The binder covers a stretch of neighbouring strands and loops on a leucine-rich repeat domain-containing protein from Ruminococcus sp., where exposed hydrophobic and aromatic side chains lie among charged ones. Every structure and binding effect described here is computed, and none has been measured.

Target sequence: MDYLIENGVLIKVIDPEPSVIIPDSVRIIGSVAFLGCENITDVVIPKSVISIEKFAFAGCNKIEKITIPDSVKNIDFYAFAGCKNLCEVKILAKEVKINTYAFVDNTRLKHITIQSSISKG

Starting nanobody (VHH): QVQLQESGGGLVQAGGSLRLSCAASGTTISYYHMGWYRQAPGKQREWVAGILTDGFIFYADFVKGRFTISRDNAKNTVFLQMNSLKPEDTAVYYCNRMQNSRFRGATPWGKGTQVTVSS

Folding the sequences together gives this model.
């Protein structure tokens, strides 16, 4: 398994293994980086990541749970779309912009826990 | 070498329809997540629609149900059915693998097919 990383952007994963620990040199999980990765069951997103771009994890059918660390400021269009087995999303980020389509077509996703979405009234 | 050839463009009145085709050679198109893109004069190329290897389909917000992406594996071809066309849909349309624009090993772009929508 190899990562193509340029200027802190994860562009592509090559021959992904079921368990993926994204390197902490990554600041941006690039557009389509894990698009349709059918064999990934576990992914660890490091605290270096500030943005998850369009389609980054779209169609990752074997991921059941994912944790978004408190460093993430932006989850973009279709970032986690069509993750057929995704049932739990923990968003630890205190202030994050989430595109309304970021989690579309996730038939097993019952709720998303967001600890940072509460603003001072 | 992978080559992608777009066809089916033309001049059409607003409200009209066109069906674009993307024939691939040098690869089996069903192995890849495929997308349609467009580029209007003076603008950057933008994503329009995508189809994953498992058949999952996405559209850009501006499509609003007007376009349908499909794939025929026997013909090694991806299609874009475009209905209710508007003048702002005028662009050169391209197909390609859905890849990060920063990837230097990406499949080269074809010549595209011109779609012109008159008001």

Numbering runs sequentially along each chain and follows no antibody scheme. Each candidate is built on the running best, initially the starting nanobody, and compared with it.

Candidate 1, the L52E/F58Y variant, is predicted to lose much of its affinity. In the running best, these CDR2 residues make nonpolar contacts, L52 with target L35 and F58 with target F55 and A58. The variant has no reliable pose. A charge beside L35 is plausibly costly, but its effect cannot be separated from that of the added hydroxyl.

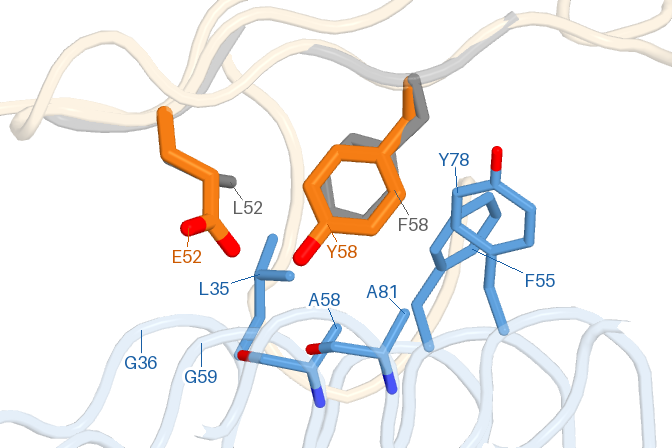
L52E/F58Y laid onto the earlier pose near target L35, F55 and A58, with old side chains gray, new ones orange and target residues blue. Throughout, dashed lines are the polar contacts of just the one model drawn; the text follows the consensus of the predictions, so the two can differ.

For candidate 2, predicted binding after H33Y/M98G is sharply reduced. H33 in CDR1 hydrogen-bonds to the backbone of target L35 and rests against L35 and G36, while M98 in CDR3 spans target L35 and F55. No convincing complex emerges after the swaps. Tyrosine may crowd the loop and glycine may leave a cavity, and either could suffice.

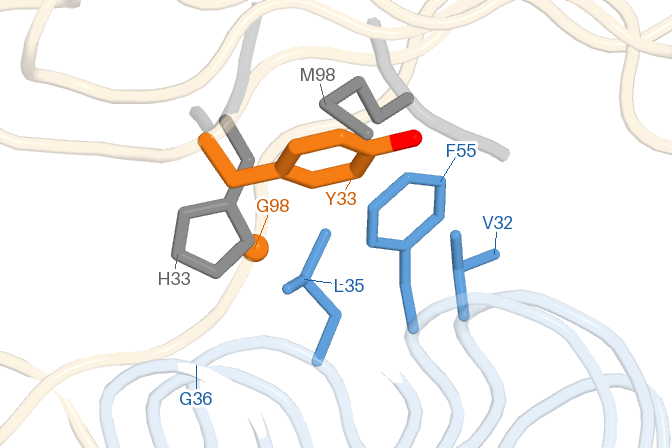
H33Y/M98G with target V32, L35, G36 and F55.

Introducing Y59W/R97F in candidate 3 greatly lowers modelled affinity. Beforehand, Y59 in CDR2 only grazes target Y78, and R97 in CDR3 has no lasting target contact. The variant cannot be placed with confidence, which these sparse contacts do not explain.

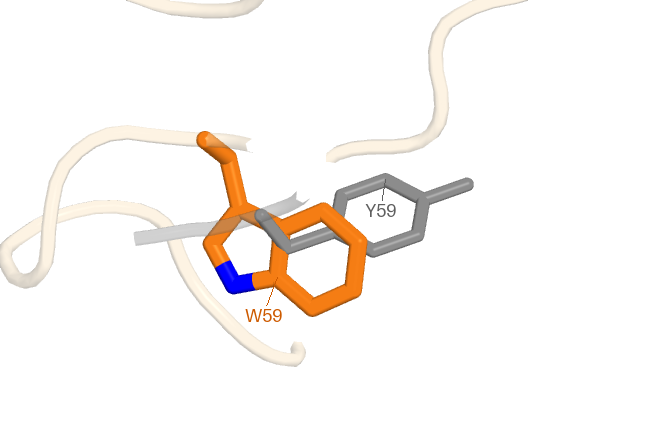
Y59W, with no target residue close enough to draw.

With R97G introduced in candidate 4, computed affinity falls steeply. The pose is again uncertain, this time from a single swap. Since binder R97 has no regular partner on the target, it may instead support the shape of CDR3, and its removal could also account for candidate 3.

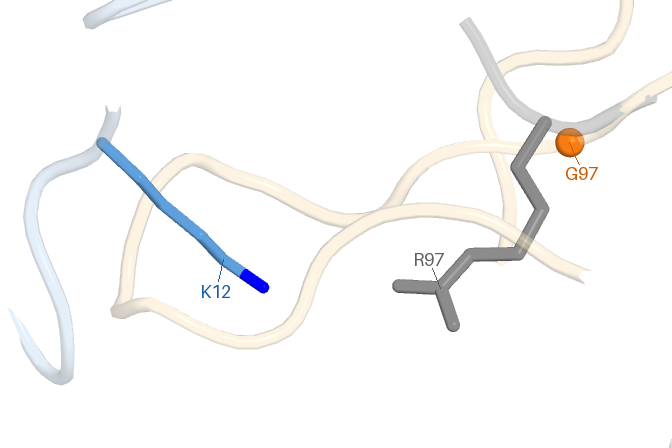
R97G laid onto the earlier pose, with target K12.

Candidate 5 evaluates T28I and is predicted to bind about as tightly as the running best. Neither threonine nor isoleucine engages the target consistently from this CDR1 position, so the added hydrophobic surface apparently has nothing to cover. T28 stays.

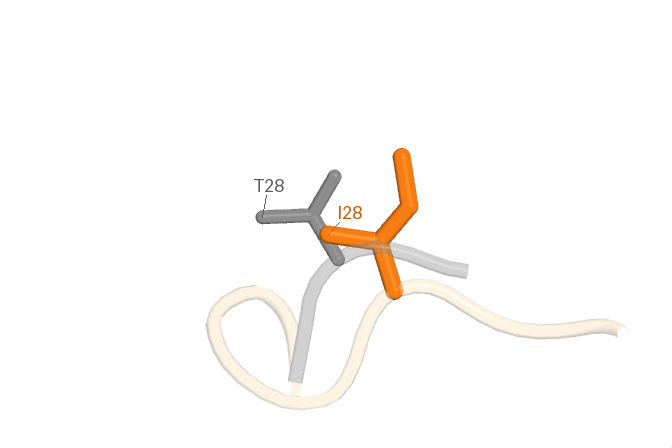
T28I, with no target residue near enough to show.

Candidate 6, the H33I/Q99Y variant, is expected to lose a great deal of affinity. Isoleucine cannot supply the side-chain hydrogen bond from H33 to the backbone of target L35, and tyrosine adds bulk where Q99 in CDR3 just brushes target V32. No dependable pose results. Both H33 replacements fare badly, though neither is tested alone.

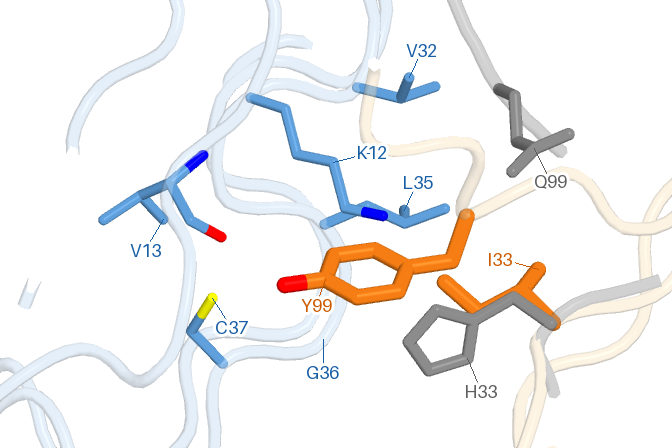
H33I/Q99Y laid onto the earlier pose, near target V32, L35 and G36.

For candidate 7, modelled binding after F58T is much weaker. A small polar side chain replaces the CDR2 ring lying against target F55 and A58, and the binding mode becomes uncertain. This patch seems to need more hydrophobic bulk than threonine offers.

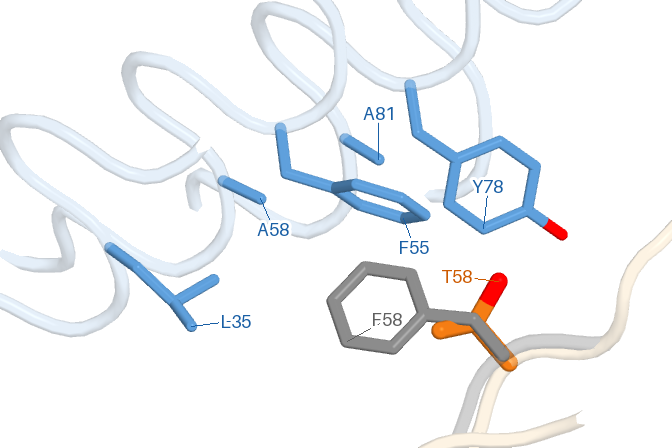
F58T laid onto the earlier pose, near target F55, A58, Y78 and A81.

Introducing Q99E in candidate 8 raises predicted affinity. Glutamate, like glutamine, only skims target V32 from CDR3, so the contacts do not explain the gain. The swap adds a negative charge with little change in shape, and it is carried forward in the new running best.

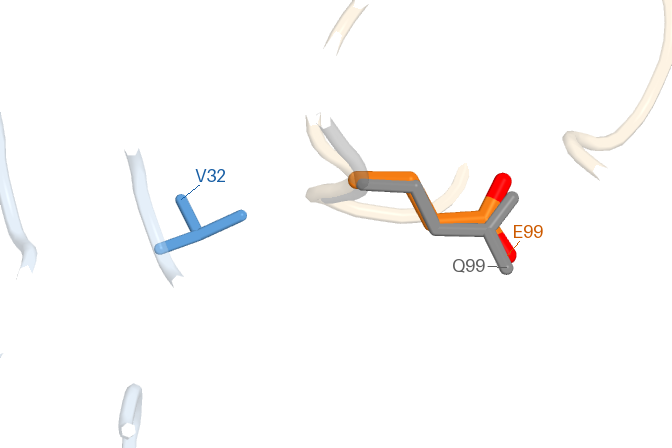
Q99E beside target V32.

With Y31K/F56Y introduced in candidate 9, computed affinity rises. F56 in CDR2 sits against target G82 and D105. Tyrosine keeps that packing, also touches A81, and hydrogen-bonds to D105, whose carboxylate is a natural acceptor for its hydroxyl. Position 31 in CDR1 has no persistent contact before or after, making Y56 the likelier contributor, although this pair cannot establish that. Both swaps join the running best.

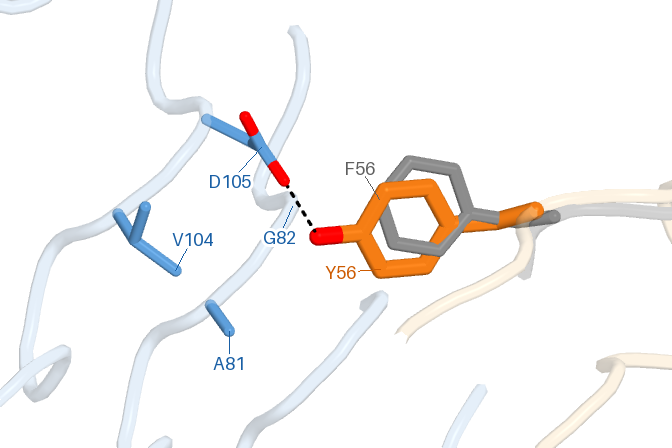
F56Y with target A81, G82, V104 and D105.

Candidate 10 evaluates Y59A and is modelled as about equal in affinity to the running best. This CDR2 residue now hydrogen-bonds to target Y78 through its backbone, which alanine does too. The ring appears dispensable for binding, but the swap is not adopted.

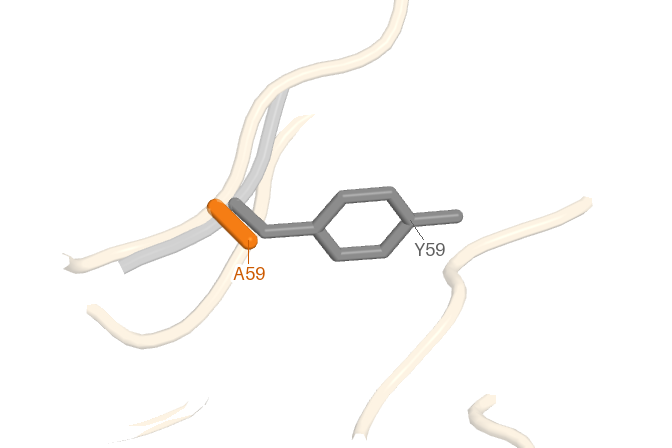
Y59A, with no target residue within drawing distance.

Candidate 11, the D54E/F58G/R97Y variant, is predicted to lose affinity heavily. D54 in CDR2 hydrogen-bonds to target N61 and forms a salt bridge with K84, despite lying near the acidic E38. The variant adopts a different pose, in which E54 has no stable partner, G58 scarcely reaches target F55, and position 97 still lacks a steady contact. Earlier single swaps at 58 and 97 are each damaging, so little can be concluded about E54.

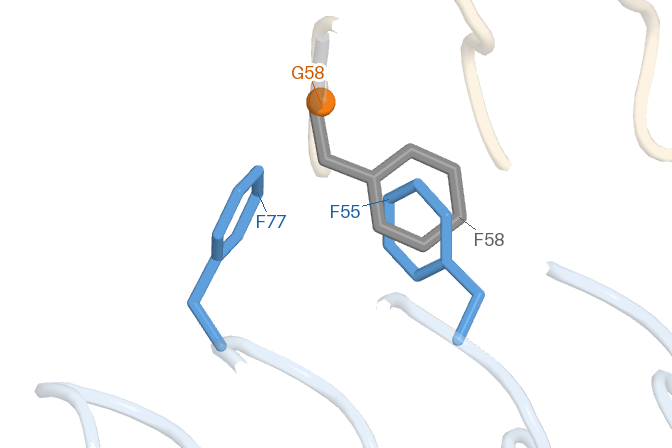
F58G with target F55 and F77, the old binder laid onto the new pose.

For candidate 12, predicted binding after N100D is essentially unchanged. Aspartate preserves this CDR3 residue's packing against target I11 and its hydrogen bond to the backbone of S31. It also brings a negative charge near target E53, with no evident net cost. The running best keeps N100.

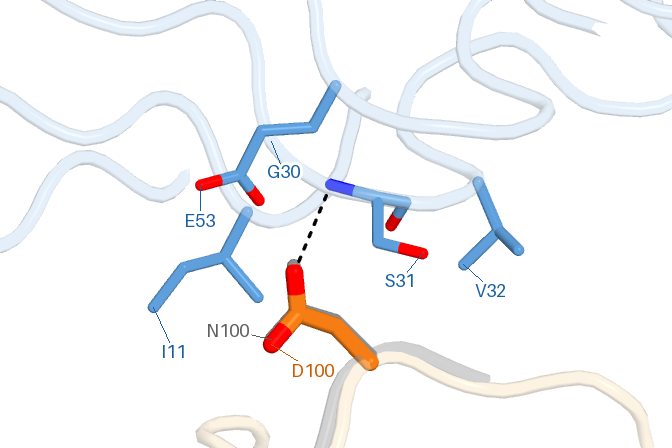
N100D with target I11, S31 and E53.

Introducing R102Y in candidate 13 lowers expected affinity. Arginine at this CDR3 position lies along target V9 and I11 while its charged tip pairs with E53. Tyrosine retains only the I11 contact, so the missing salt bridge and reduced packing probably explain the decline.

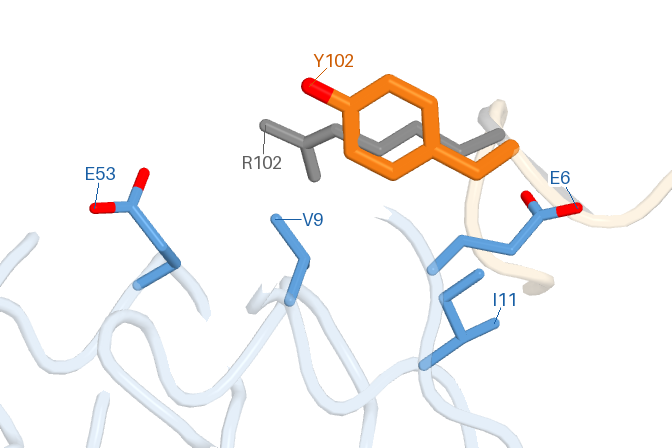
R102Y with target E6, V9, I11 and E53.

With Y56F/N100D introduced in candidate 14, modelled affinity falls. Phenylalanine still covers target A81, G82 and D105 but cannot hydrogen-bond to D105, and binder D100 behaves as in candidate 12. Because N100D alone is neutral, the result points to the Y56 hydroxyl and supports the reading of candidate 9.

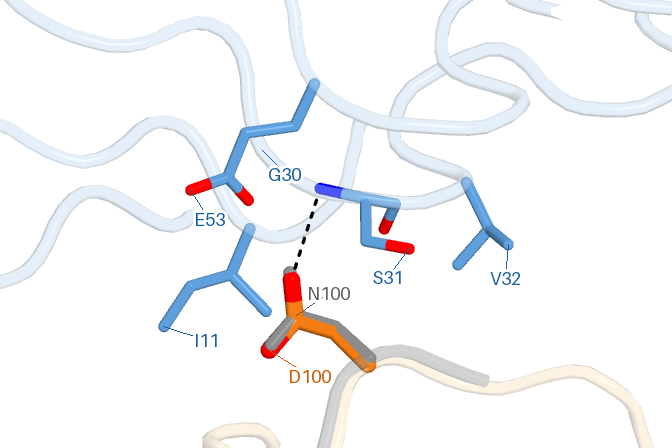
N100D among target I11, G30, S31, V32 and E53.

Candidate 15 evaluates L52Y/N100D and is predicted to be a far looser binder than the running best. No trustworthy pose remains. With N100D tolerated alone, suspicion falls on replacing the leucine that meets target L35. Together with candidate 1, this suggests a site that suits a compact aliphatic side chain better than a charge or a large ring.

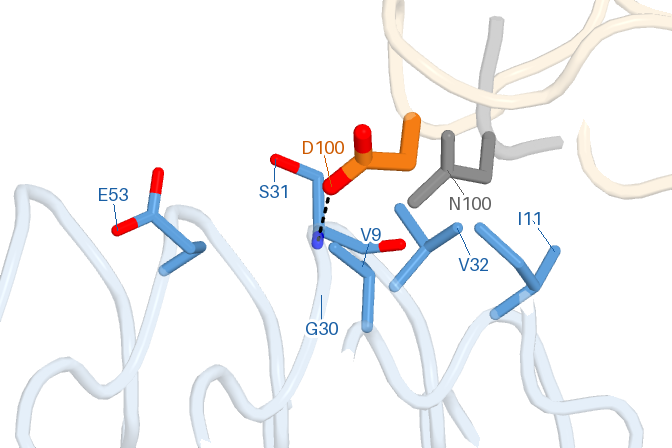
N100D near target V9, I11, S31 and E53.

Candidate 16, the F103L variant, is expected to keep roughly the affinity of the running best. The CDR3 phenylalanine leans on target L4 and K12, whereas leucine settles against I11. One nonpolar contact seems to compensate for another, and F103 stays.

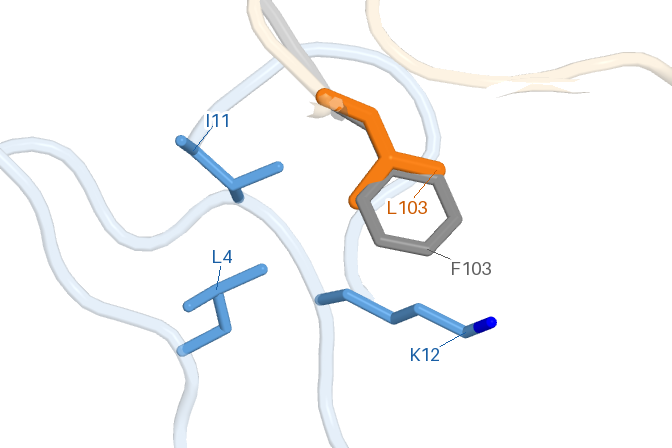
F103L with target L4, I11 and K12.

For candidate 17, computed binding after Y32D/F58L/R104K is improved. In CDR2, L58 keeps the contact with target F55 and exchanges A58 for Y78 and A81. Unlike threonine or glycine, leucine retains substantial hydrophobic bulk, which may fit well between the target's rings. Position 32 in CDR1 has no consistent contact either way, and K104 in CDR3 gains only a glancing touch on target E6. L58 offers the clearest explanation, but no swap is isolated. All three are carried forward.

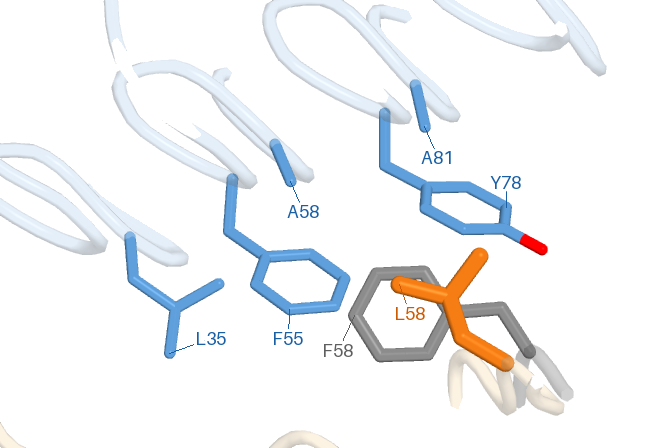
F58L with target F55, A58, Y78 and A81.

Introducing D54G/N100Y in candidate 18 lowers predicted affinity. Glycine removes the like charge beside target E38 but sacrifices the hydrogen bond to N61. Y100 lies against target V9 and I11 without the bond to the S31 backbone. Binder R102 loses its own packing on V9 and I11, suggesting that the ring displaces it, and binder L58 loses target Y78. Either swap may contribute.

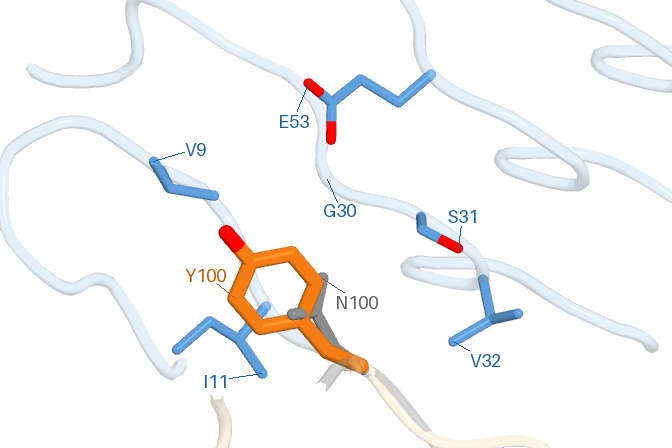
N100Y with target V9, I11, S31 and E53.

The overall best is candidate 17, carrying Y31K/Y32D/F56Y/F58L/Q99E/R104K. It is predicted to bind far better than the starting nanobody, and its interface is modelled with confidence.

Final sequence: QVQLQESGGGLVQAGGSLRLSCAASGTTISKDHMGWYRQAPGKQREWVAGILTDGYILYADFVKGRFTISRDNAKNTVFLQMNSLKPEDTAVYYCNRMENSRFKGATPWGKGTQVTVSS

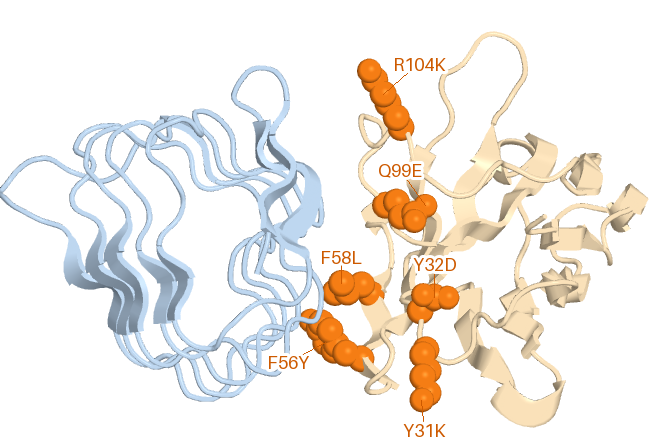
The whole final complex, with the target pale blue, the binder pale orange and side chains that differ from the start as orange spheres.

For this target, the predictions favor hydrophobic cover over L35, F55 and Y78, supplied by binder L52, L58, M98 and framework W47, with H33 bonding to the backbone of target L35. At binder position 56 they favor tyrosine, whose hydroxyl reaches target D105. Further hydrogen bonds link binder D54 to target N61, the binder Y59 backbone to target Y78, and binder D61 to target Y101, although the final design lacks the early salt bridge to target K84. In CDR3, the preferred side chains are a small polar one at 100 for the target S31 backbone, arginine at 102 for target V9, I11 and E53, and phenylalanine or leucine at 103. Binder R97 and E99 are also favored, for reasons their contacts do not reveal.

The predictions argue against replacing binder R97, shrinking position 58 to threonine, or trading R102 for tyrosine. Less directly, because the evidence comes from combined swaps, they also discourage a charge or large ring at 52, a bulky residue at 100, glycine at 54, 58 or 98, and the loss of H33 or the Y56 hydroxyl.